Biochemist: The target is a PTS EIIA type-1 domain-containing protein.

Its sequence: MTVIKKRVQIELPANSIYHVITNDRQMKIIIKCDDSSIYAPVAGRVIGYSKQNRTIDIITENSEVSLRMQLPAGVTEQITFYINLGERVTRGLKLADLKALSGDLSITTVNLDEHYHYEICKR

The starting minibinder: MSKSEELYEKAKKLVKTMSVKELIKELEKLKADKDRYGIVAFESKPNGILFYVAHIEGATIVVIINLKKDKAKLKKLQ

Here is the predicted structure of the unmutated complex.
């Protein structure tokens, strides 16, 4: 019996360059972009964010995929968050501003269900 | 044992051993102690999904309850 994989669309900035690293349990996307603003790559809810750890955690609306966004390296005071815990976000919503661009953004997914197909698209 | 590990192990035991109804009761008790874990709860009503979330020491611990399927999952992000 064939199981139809559900799709999760992950939206990256139009001018980004990215590469994907995959193992049995996770997919990680390393993203190079010159934009200092951080936008939601998926629709879902904010389940955590930390200035100190430079992270944003989002769970998709169907609640089967969790993503950790690791923001570029830099000083903690250079991050302005526009989100609250539990807030619903749509793809492309601005989540944060960085004072200066200082490295790569990464997105890591936690795959609890092997039925998901990840579809990466650009704005 | 760190606070994030403490909650994760407690939640894992609850998810493994309890019905959804009893799990919700226990998570509400943990949530009521605001100073211990800082648990926040919210619901995705179109999908019938209930979330209990704590962000502790850089980790995010979330219990996801599918009310329609009567199932629960535990996730940890670090």
């Amino acid at each position: 019996m064939t199981v139809i994989k559900k799709r999760v669309q992950i939206e990256l900035p139009a001018n980004s360059i990215y590469h994907v690293i995959t193992n049995d349990r996770q997919m990680k996307i390393i993203i190079k972009c010159d934009d200092s603003s951080i936008y939601a790559p998926v629709a879902g809810r904010v389940i955590g964010y930390s200035k100190q750890n430079r992270t944003i955690d989002i769970i998709t609306e169907n609640s089967e995929v969790s993503l950790r966004m690791q923001l570029p390296a830099g000083v903690t005071e250079q991050i302005t968050f526009y989100i609250n815990l539990g807030e619903r976000v749509t793809r492309g919503l601005k989540l944060a501003d960085l004072k200066a661009l200082s490295g790569d953004l990464s997105i890591t997914t936690v795959n609890l269900d092997e039925h998901y197909h990840y579809e990466i698209c650009k704005r | 044992m760190s606070k994030s590990e403490e909650l994760y192990e407690k939640a894992k035991k609850l998810v493994k051993t309890m019905s959804v109804k009893e799990l919700i009761k226990e998570l509400e008790k943990l949530k009521a102690d605001k100073d211990r874990y800082g648990i926040v709860a919210f619901e995705s009503k179109p999908n019938g999904i209930l979330f209990y979330v704590a962000h502790i020491e850089g980790a995010t611990i979330v219990v996801i309850i599918n009310l329609k399927k009567d199932k629960a999952k535990l996730k940890k992000l670090q």

Structural biologist: All the structures are computed rather than measured, so every effect on binding is a prediction.

Biochemist: What does the first step, Glu43→Asp/Phe51→Ser/Val53→Ile, do to the binder?

Structural biologist: It is predicted to bind far worse, with no reliable placement on the target. Originally, Phe51 rests against target Ile59 and Ser63, Val53 meets target Ile47, and Glu43 grazes target Arg45. Losing the aromatic ring plausibly uncovers a hydrophobic patch, though the three effects can't be separated.

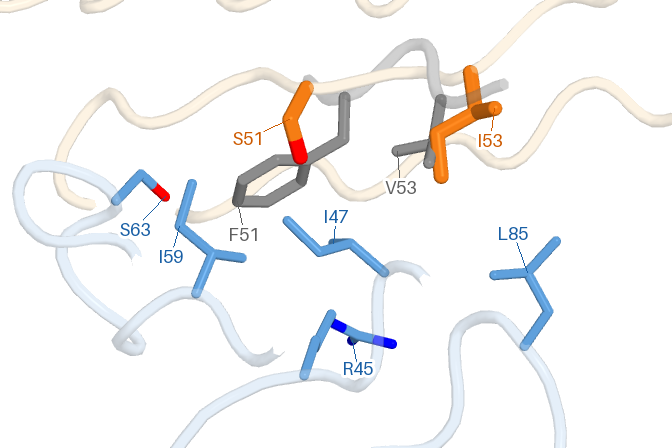
Phe51→Ser/Val53→Ile overlaid on the earlier pose near target Ile47, Ile59 and Ser63, with old side chains gray, new ones orange and target residues blue. Each close-up shows one of several predicted models, with close polar atoms joined by dashes; a bond that most other predictions lack is treated as absent in the text.

Biochemist: Back on the starting design, what about Phe42→Tyr/Ile49→Thr/Thr60→Asn?

Structural biologist: The modelled interaction gets much weaker, and the binder's position becomes uncertain. Phe42 originally lies against target Arg45 and Gly86, and Ile49 against target Ser63, while Thr60 touches target Ile47 and hydrogen-bonds to Asp57. All three replacements are more polar, which may make them costlier to bury.

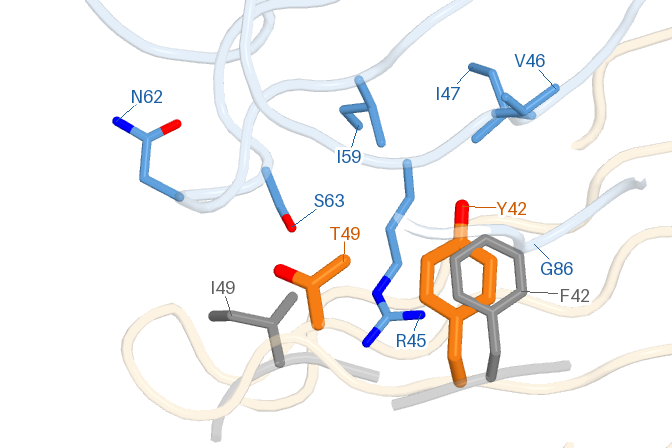
Phe42→Tyr/Ile49→Thr with target Arg45, Ser63 and Gly86.

Biochemist: And Val53→Ala by itself?

Structural biologist: That is expected to reduce affinity sharply. Valine reaches from the binder's second strand to target Ile47, and with alanine no convincing complex emerges. A lone methyl group is probably too small to fill that space.

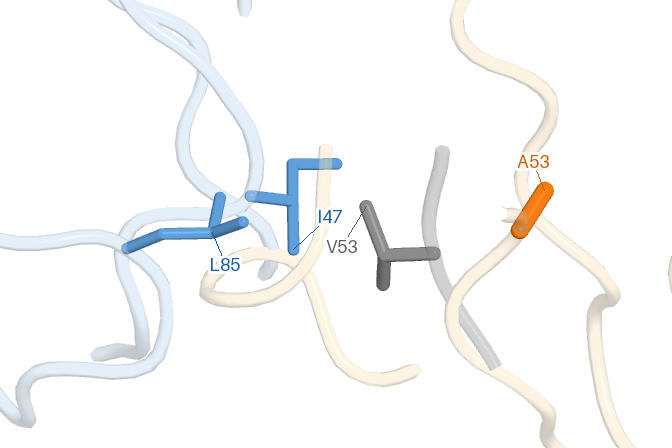
Val53→Ala overlaid on the earlier pose beside target Ile47 and Leu85.

Biochemist: How does Phe42→Arg fare?

Structural biologist: It is predicted to destabilize the complex severely, leaving no dependable arrangement. The ring on the first strand normally lies against target Arg45 and Gly86. Arginine would replace that flat hydrophobic face with a positive charge beside another positive charge, a likely source of repulsion.

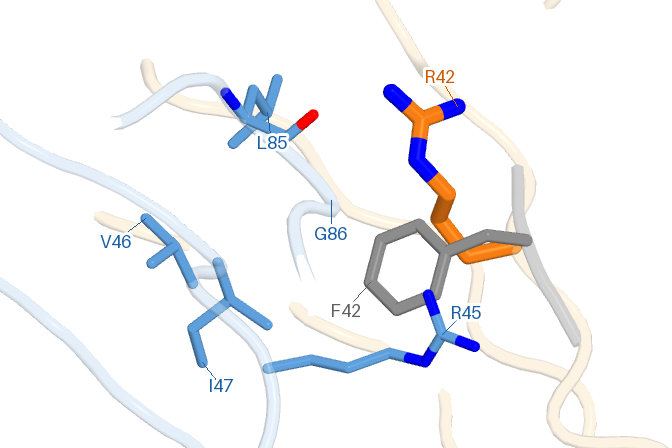
Phe42→Arg overlaid on the earlier pose near target Arg45 and Gly86.

Biochemist: What about Phe42→Leu/Ile49→Arg/Val53→Leu?

Structural biologist: Predicted binding is far worse, and the new contacts can't be trusted. Phe42 meets target Arg45 and Gly86, Ile49 meets target Ser63, and Val53 meets target Ile47. Both leucines stay hydrophobic, so their shapes or the added charge could be responsible. The start remains the working design.

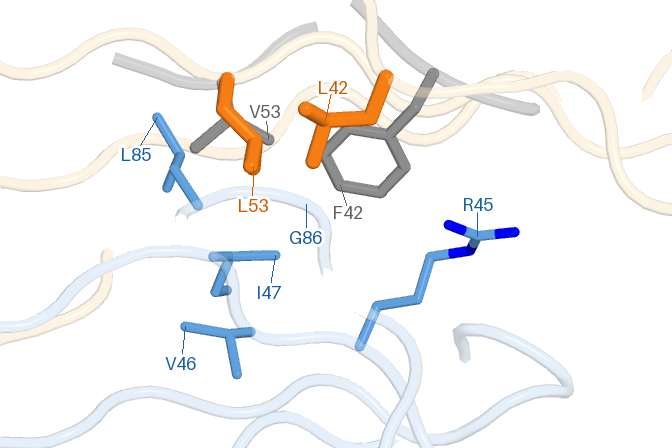
Phe42→Leu/Val53→Leu overlaid on the earlier pose near target Arg45, Ile47 and Gly86.

Biochemist: What happens with Ile64→Val?

Structural biologist: The modelled interaction gets much stronger, and this becomes the working design. Isoleucine on the third strand presses against target Ile59, whereas valine, one carbon smaller, only skims Ile59 and Ser63. Those lighter contacts don't explain so large a gain.

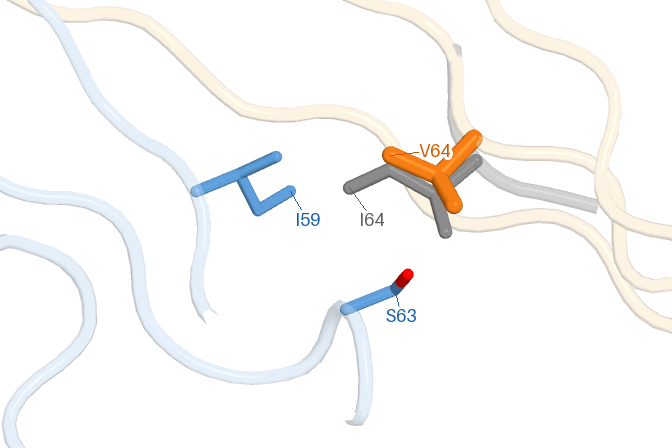
Ile64→Val beside target Ile59 and Ser63.

Biochemist: From there, Ser44→Asp/Val53→Ala/Thr60→Met?

Structural biologist: This is expected to reduce affinity greatly, and the binder finds no clear seat. The substitutions disturb Ser44's hydrogen bond to target Arg45, Thr60's to target Asp57, and the packing around target Ile47. Val53→Ala is harmful alone in the starting design, so it probably contributes.

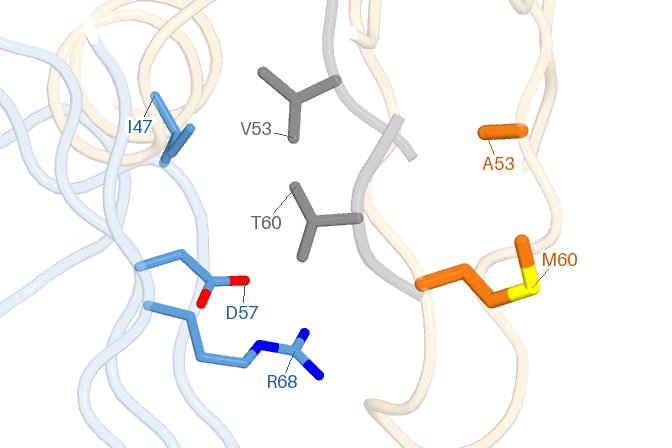
Val53→Ala/Thr60→Met overlaid on the earlier pose near target Ile47, Asp57 and Arg68.

Biochemist: And Val53→Thr/His55→Gln/Thr60→Leu?

Structural biologist: Together they are predicted to stabilize the complex, and all three enter the working design. Gln55 hydrogen-bonds to the backbone of target Tyr49, where histidine makes only glancing contacts nearby. Leu60 gives up the hydrogen bond to target Asp57 but fits against both Asp57 and Ile47. Thr53 keeps valine's branched shape, though it only brushes target Ile47.

Elsewhere, binder Ser44 gains a hydrogen bond to the backbone of target Gly86, Ser44 and Phe51 settle against target Arg45, and Val40 leaves target Leu85. No single substitution can take the credit.

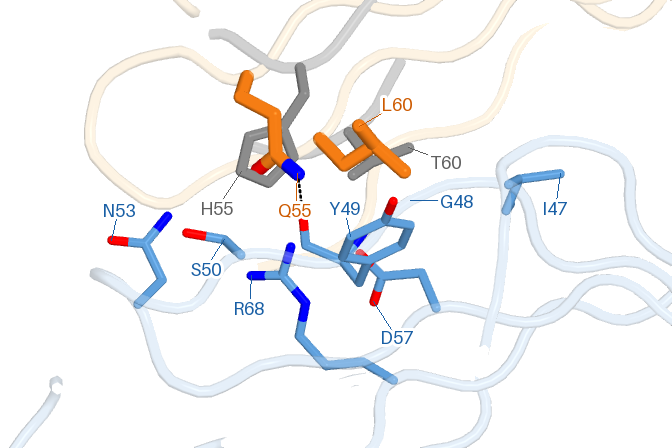
His55→Gln/Thr60→Leu with target Ile47, Tyr49 and Asp57.

Biochemist: What does Val64→Ile do in this background?

Structural biologist: Predicted binding is essentially unchanged, so valine stays. Isoleucine restores the closer contact with target Ile59 without any evident benefit. Valine's earlier advantage apparently depends on the surrounding residues.

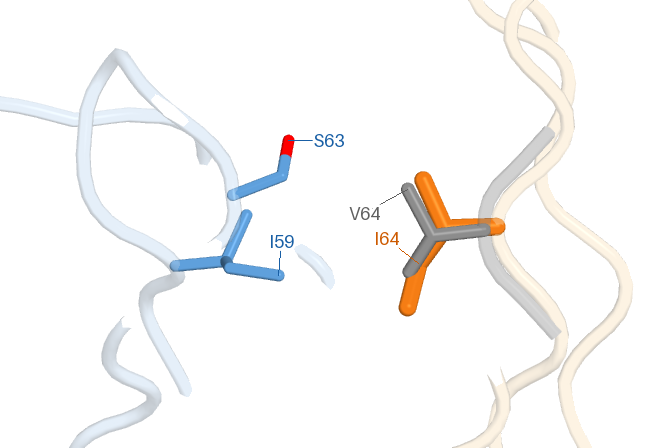
Val64→Ile beside target Ile59 and Ser63.

Biochemist: How about Leu77→Ala?

Structural biologist: The modelled interaction gets far weaker. Leucine on the fourth strand spans target Asp57, Ser66, Leu67 and Arg68, while alanine reaches only target Arg68 and Val110. Binder Lys75 gains contact with target Glu64, but Ser44 loses its bond to target Gly86. Leucine's bulk seems necessary to cover this part of the sheet.

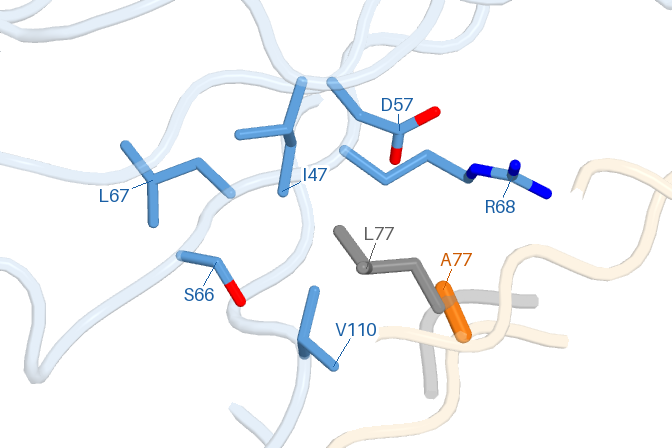
Leu77→Ala with target Asp57, Ser66, Leu67, Arg68 and Val110.

Biochemist: What comes of Phe42→Tyr/Leu60→Asn/Leu77→Ile?

Structural biologist: That variant is predicted to bind much worse, with no credible docking. In the working design, Phe42 sits against target Ile47, Leu85 and Gly86, Leu60 also covers target Ile47, and Leu77 lies along target Ser66 to Arg68. Added polarity near Ile47 or altered branching at position 77 could spoil the fit.

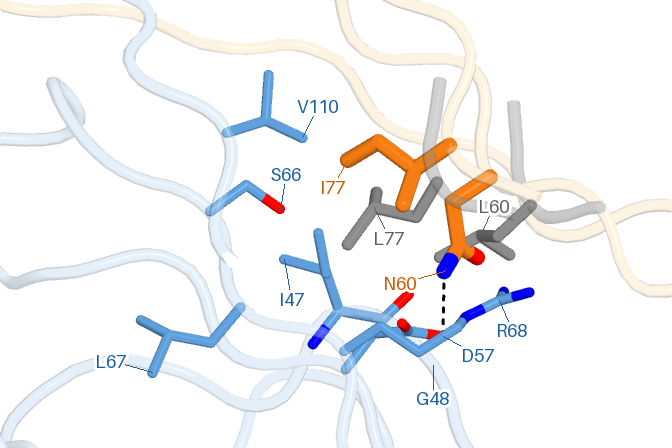
Leu60→Asn/Leu77→Ile with target Ile47, Asp57, Ser66 and Arg68.

Biochemist: And Gln55→Leu alone?

Structural biologist: It is expected to reduce affinity substantially. Leucine can't make glutamine's hydrogen bond to the backbone of target Tyr49 and merely grazes that area. Binder Ser44 also loses its bond to target Gly86, and Leu77 slips off target Leu67 and Arg68. The amide may help align the wider interface.

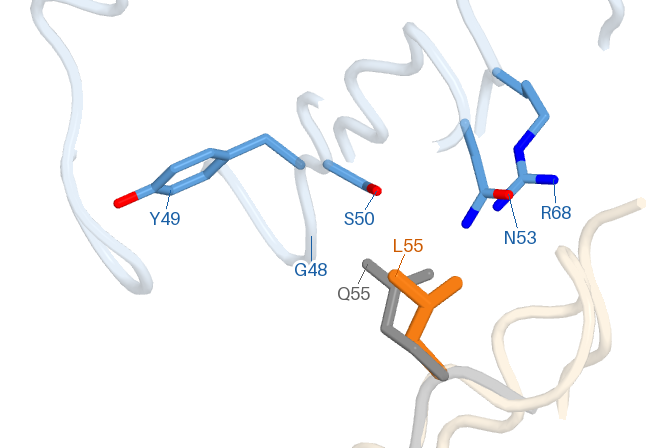
Gln55→Leu near target Tyr49, Ser50, Asn53 and Arg68.

Biochemist: What about the step Ser44→Glu/Leu60→Asn/Val64→Asn?

Structural biologist: It is predicted to destabilize the complex greatly, leaving the geometry unresolved. Small Ser44 hydrogen-bonds to target Arg45 and the Gly86 backbone, and glutamate may not fit there despite its complementary charge. The asparagines would also put polar groups near target Ile47 and Ile59, where leucine and valine offer hydrocarbon.

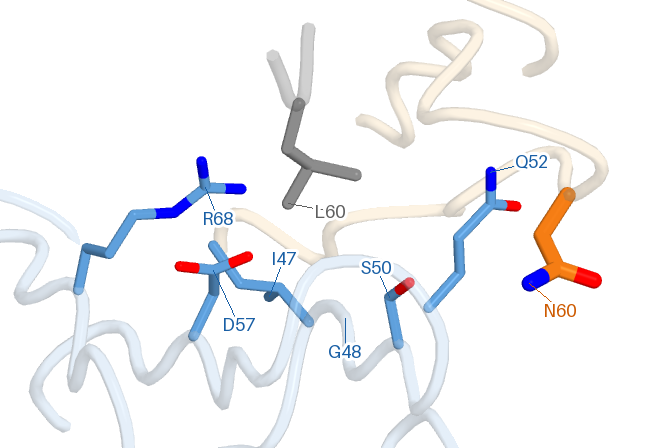
Leu60→Asn overlaid on the earlier pose near target Ile47, Asp57 and Arg68.

Biochemist: And Pro46→Ala/Leu60→Val/Leu77→Glu?

Structural biologist: The modelled interaction gets much weaker, without a well-defined complex. Pro46, in a loop, only skims target Arg88, but both leucines lean on target Asp57. Glutamate might repel that aspartate, and valine might fall short of target Ile47, though neither effect is isolated.

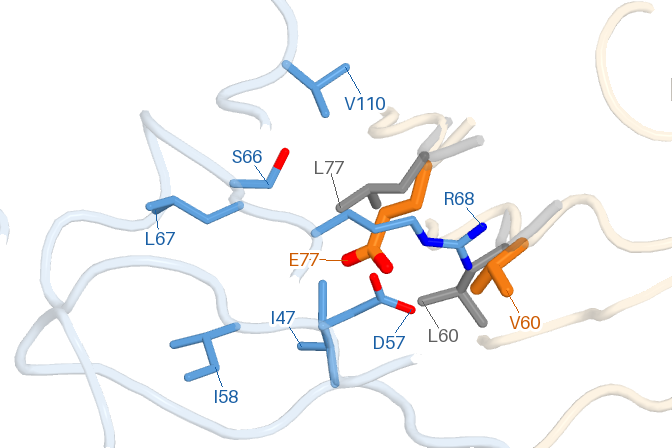
Leu60→Val/Leu77→Glu overlaid on the earlier pose near target Ile47, Asp57 and Arg68.

Biochemist: What does Lys45→Arg do?

Structural biologist: It is expected to enhance affinity, and it joins the working design. Either side chain at this binder loop position is positively charged and makes only slight contact with target Arg88, so the contacts leave the improvement unexplained.

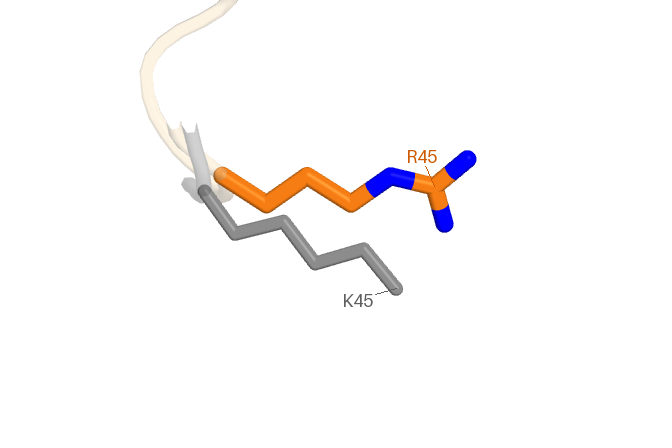
Lys45→Arg on the binder, with no target residue close enough to draw.

Biochemist: And Tyr52→Phe?

Structural biologist: The design is predicted to bind far worse and can't be placed reliably. Tyr52, on the second strand, has no consistent target contact, so the interface offers no direct explanation. Its hydroxyl might support the binder's own fold.

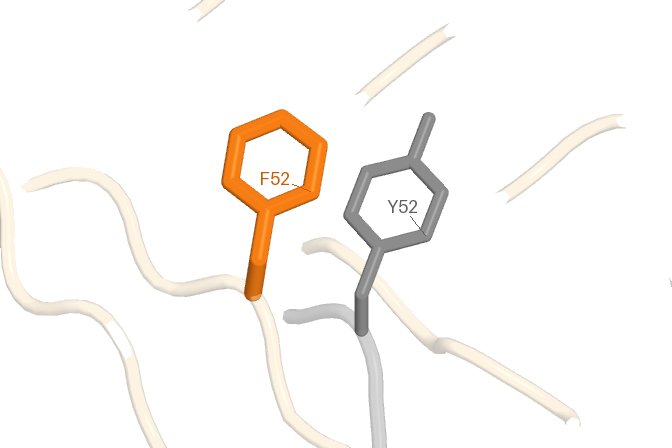
Tyr52→Phe, with no target residue near enough to show.

Biochemist: How does Gly58→Asn/Lys75→Tyr/Leu77→Ile fare?

Structural biologist: Expected affinity falls steeply, and no trustworthy binding mode remains. The backbone of loop residue Gly58 normally hydrogen-bonds to target Arg68, while Lys75 lies on target Ile59 and bonds to the Glu64 backbone. Replacing them could strain the loop and remove that anchor. Leu77→Ile may also fit target Ser66 to Arg68 poorly, but it again comes with other changes.

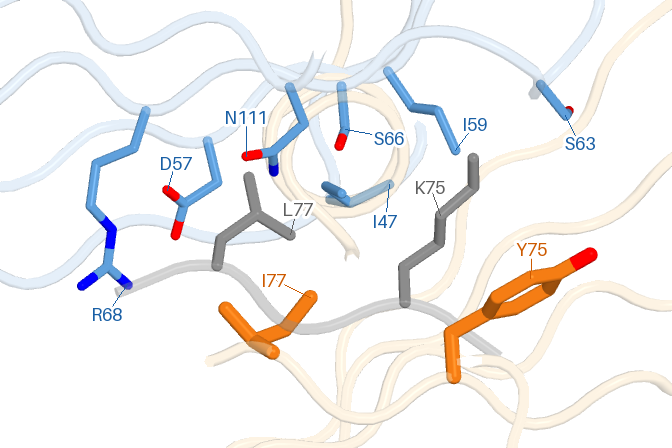
Lys75→Tyr/Leu77→Ile overlaid on the earlier pose near target Ile59, Ser66 and Arg68.

Biochemist: What happens with Asn47→Gly?

Structural biologist: The modelled interaction gets far weaker, and the binder shifts. This loop asparagine only brushes target Arg45, and glycine makes no lasting contact. Binder Ser44 loses its packing and hydrogen bond with target Arg45, while Phe42 moves from target Leu85 to that arginine. New contacts, Val40 with target Leu85 and a Thr53 hydrogen bond to the target Ile47 backbone, don't compensate. Glycine may loosen the loop that positions Ser44.

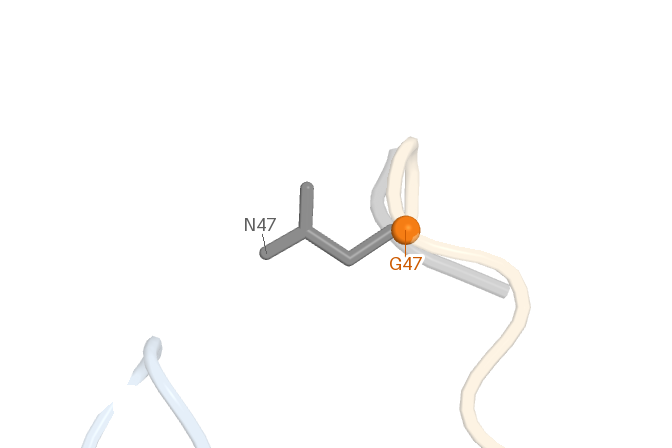
Asn47→Gly with the old binder overlaid on the new pose and no target residue close enough to draw.

Biochemist: And Gln55→Arg/Leu77→Pro/Gln78→Met?

Structural biologist: These are predicted to destabilize the complex badly, leaving its arrangement uncertain. In the working design, Gln55 now only grazes the target around Tyr49 and Arg68, and Gln78 skims that same arginine. Arg55 could repel it, while proline would sacrifice Leu77's broad contact and probably distort the fourth strand.

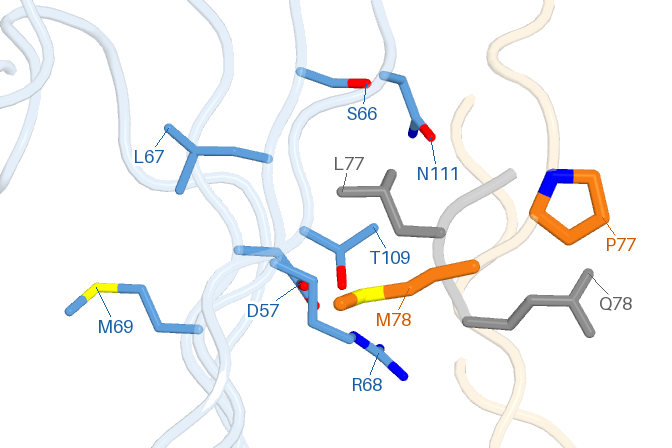
Leu77→Pro/Gln78→Met overlaid on the earlier pose near target Asp57, Ser66, Leu67 and Arg68.

Biochemist: Which design comes out best overall?

Structural biologist: The one carrying Lys45→Arg/Val53→Thr/His55→Gln/Thr60→Leu/Ile64→Val. It is predicted to bind far better than the start, with a confidently modelled interface.

Its sequence: MSKSEELYEKAKKLVKTMSVKELIKELEKLKADKDRYGIVAFESRPNGILFYTAQIEGALIVVVINLKKDKAKLKKLQ

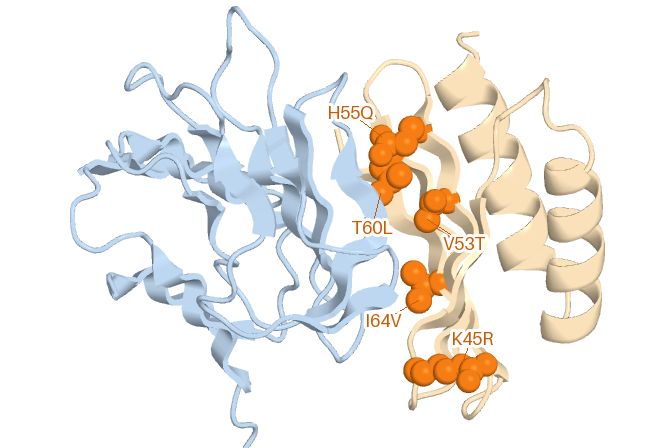
The whole final complex, with the target pale blue, the binder pale orange and side chains that differ from the start as orange spheres.

Biochemist: So what does this target want from a binder?

Structural biologist: The predictions favor hydrophobic cover over its exposed strands. On the binder, that means aromatic Phe42 and Phe51 plus Leu60 around target Ile47, and Leu77 across target Asp57 and Ser66 to Arg68. Hydrogen bonds complete the interface: small, polar Ser44 to target Arg45 and Gly86, the Gly58 backbone to target Arg68, and long Lys75 to the target Glu64 backbone.

They also favor binder Arg45, Asn47, Tyr52 and Gln55, despite light or absent contacts in the best design. Position 53 accommodates valine or threonine, and valine at 64 does at least as well as isoleucine. They disfavor alanine at 53 or 77, arginine at 42, leucine at 55, glycine at 47 and phenylalanine at 52. Asparagine at 60 also looks risky, although it appears only alongside other substitutions.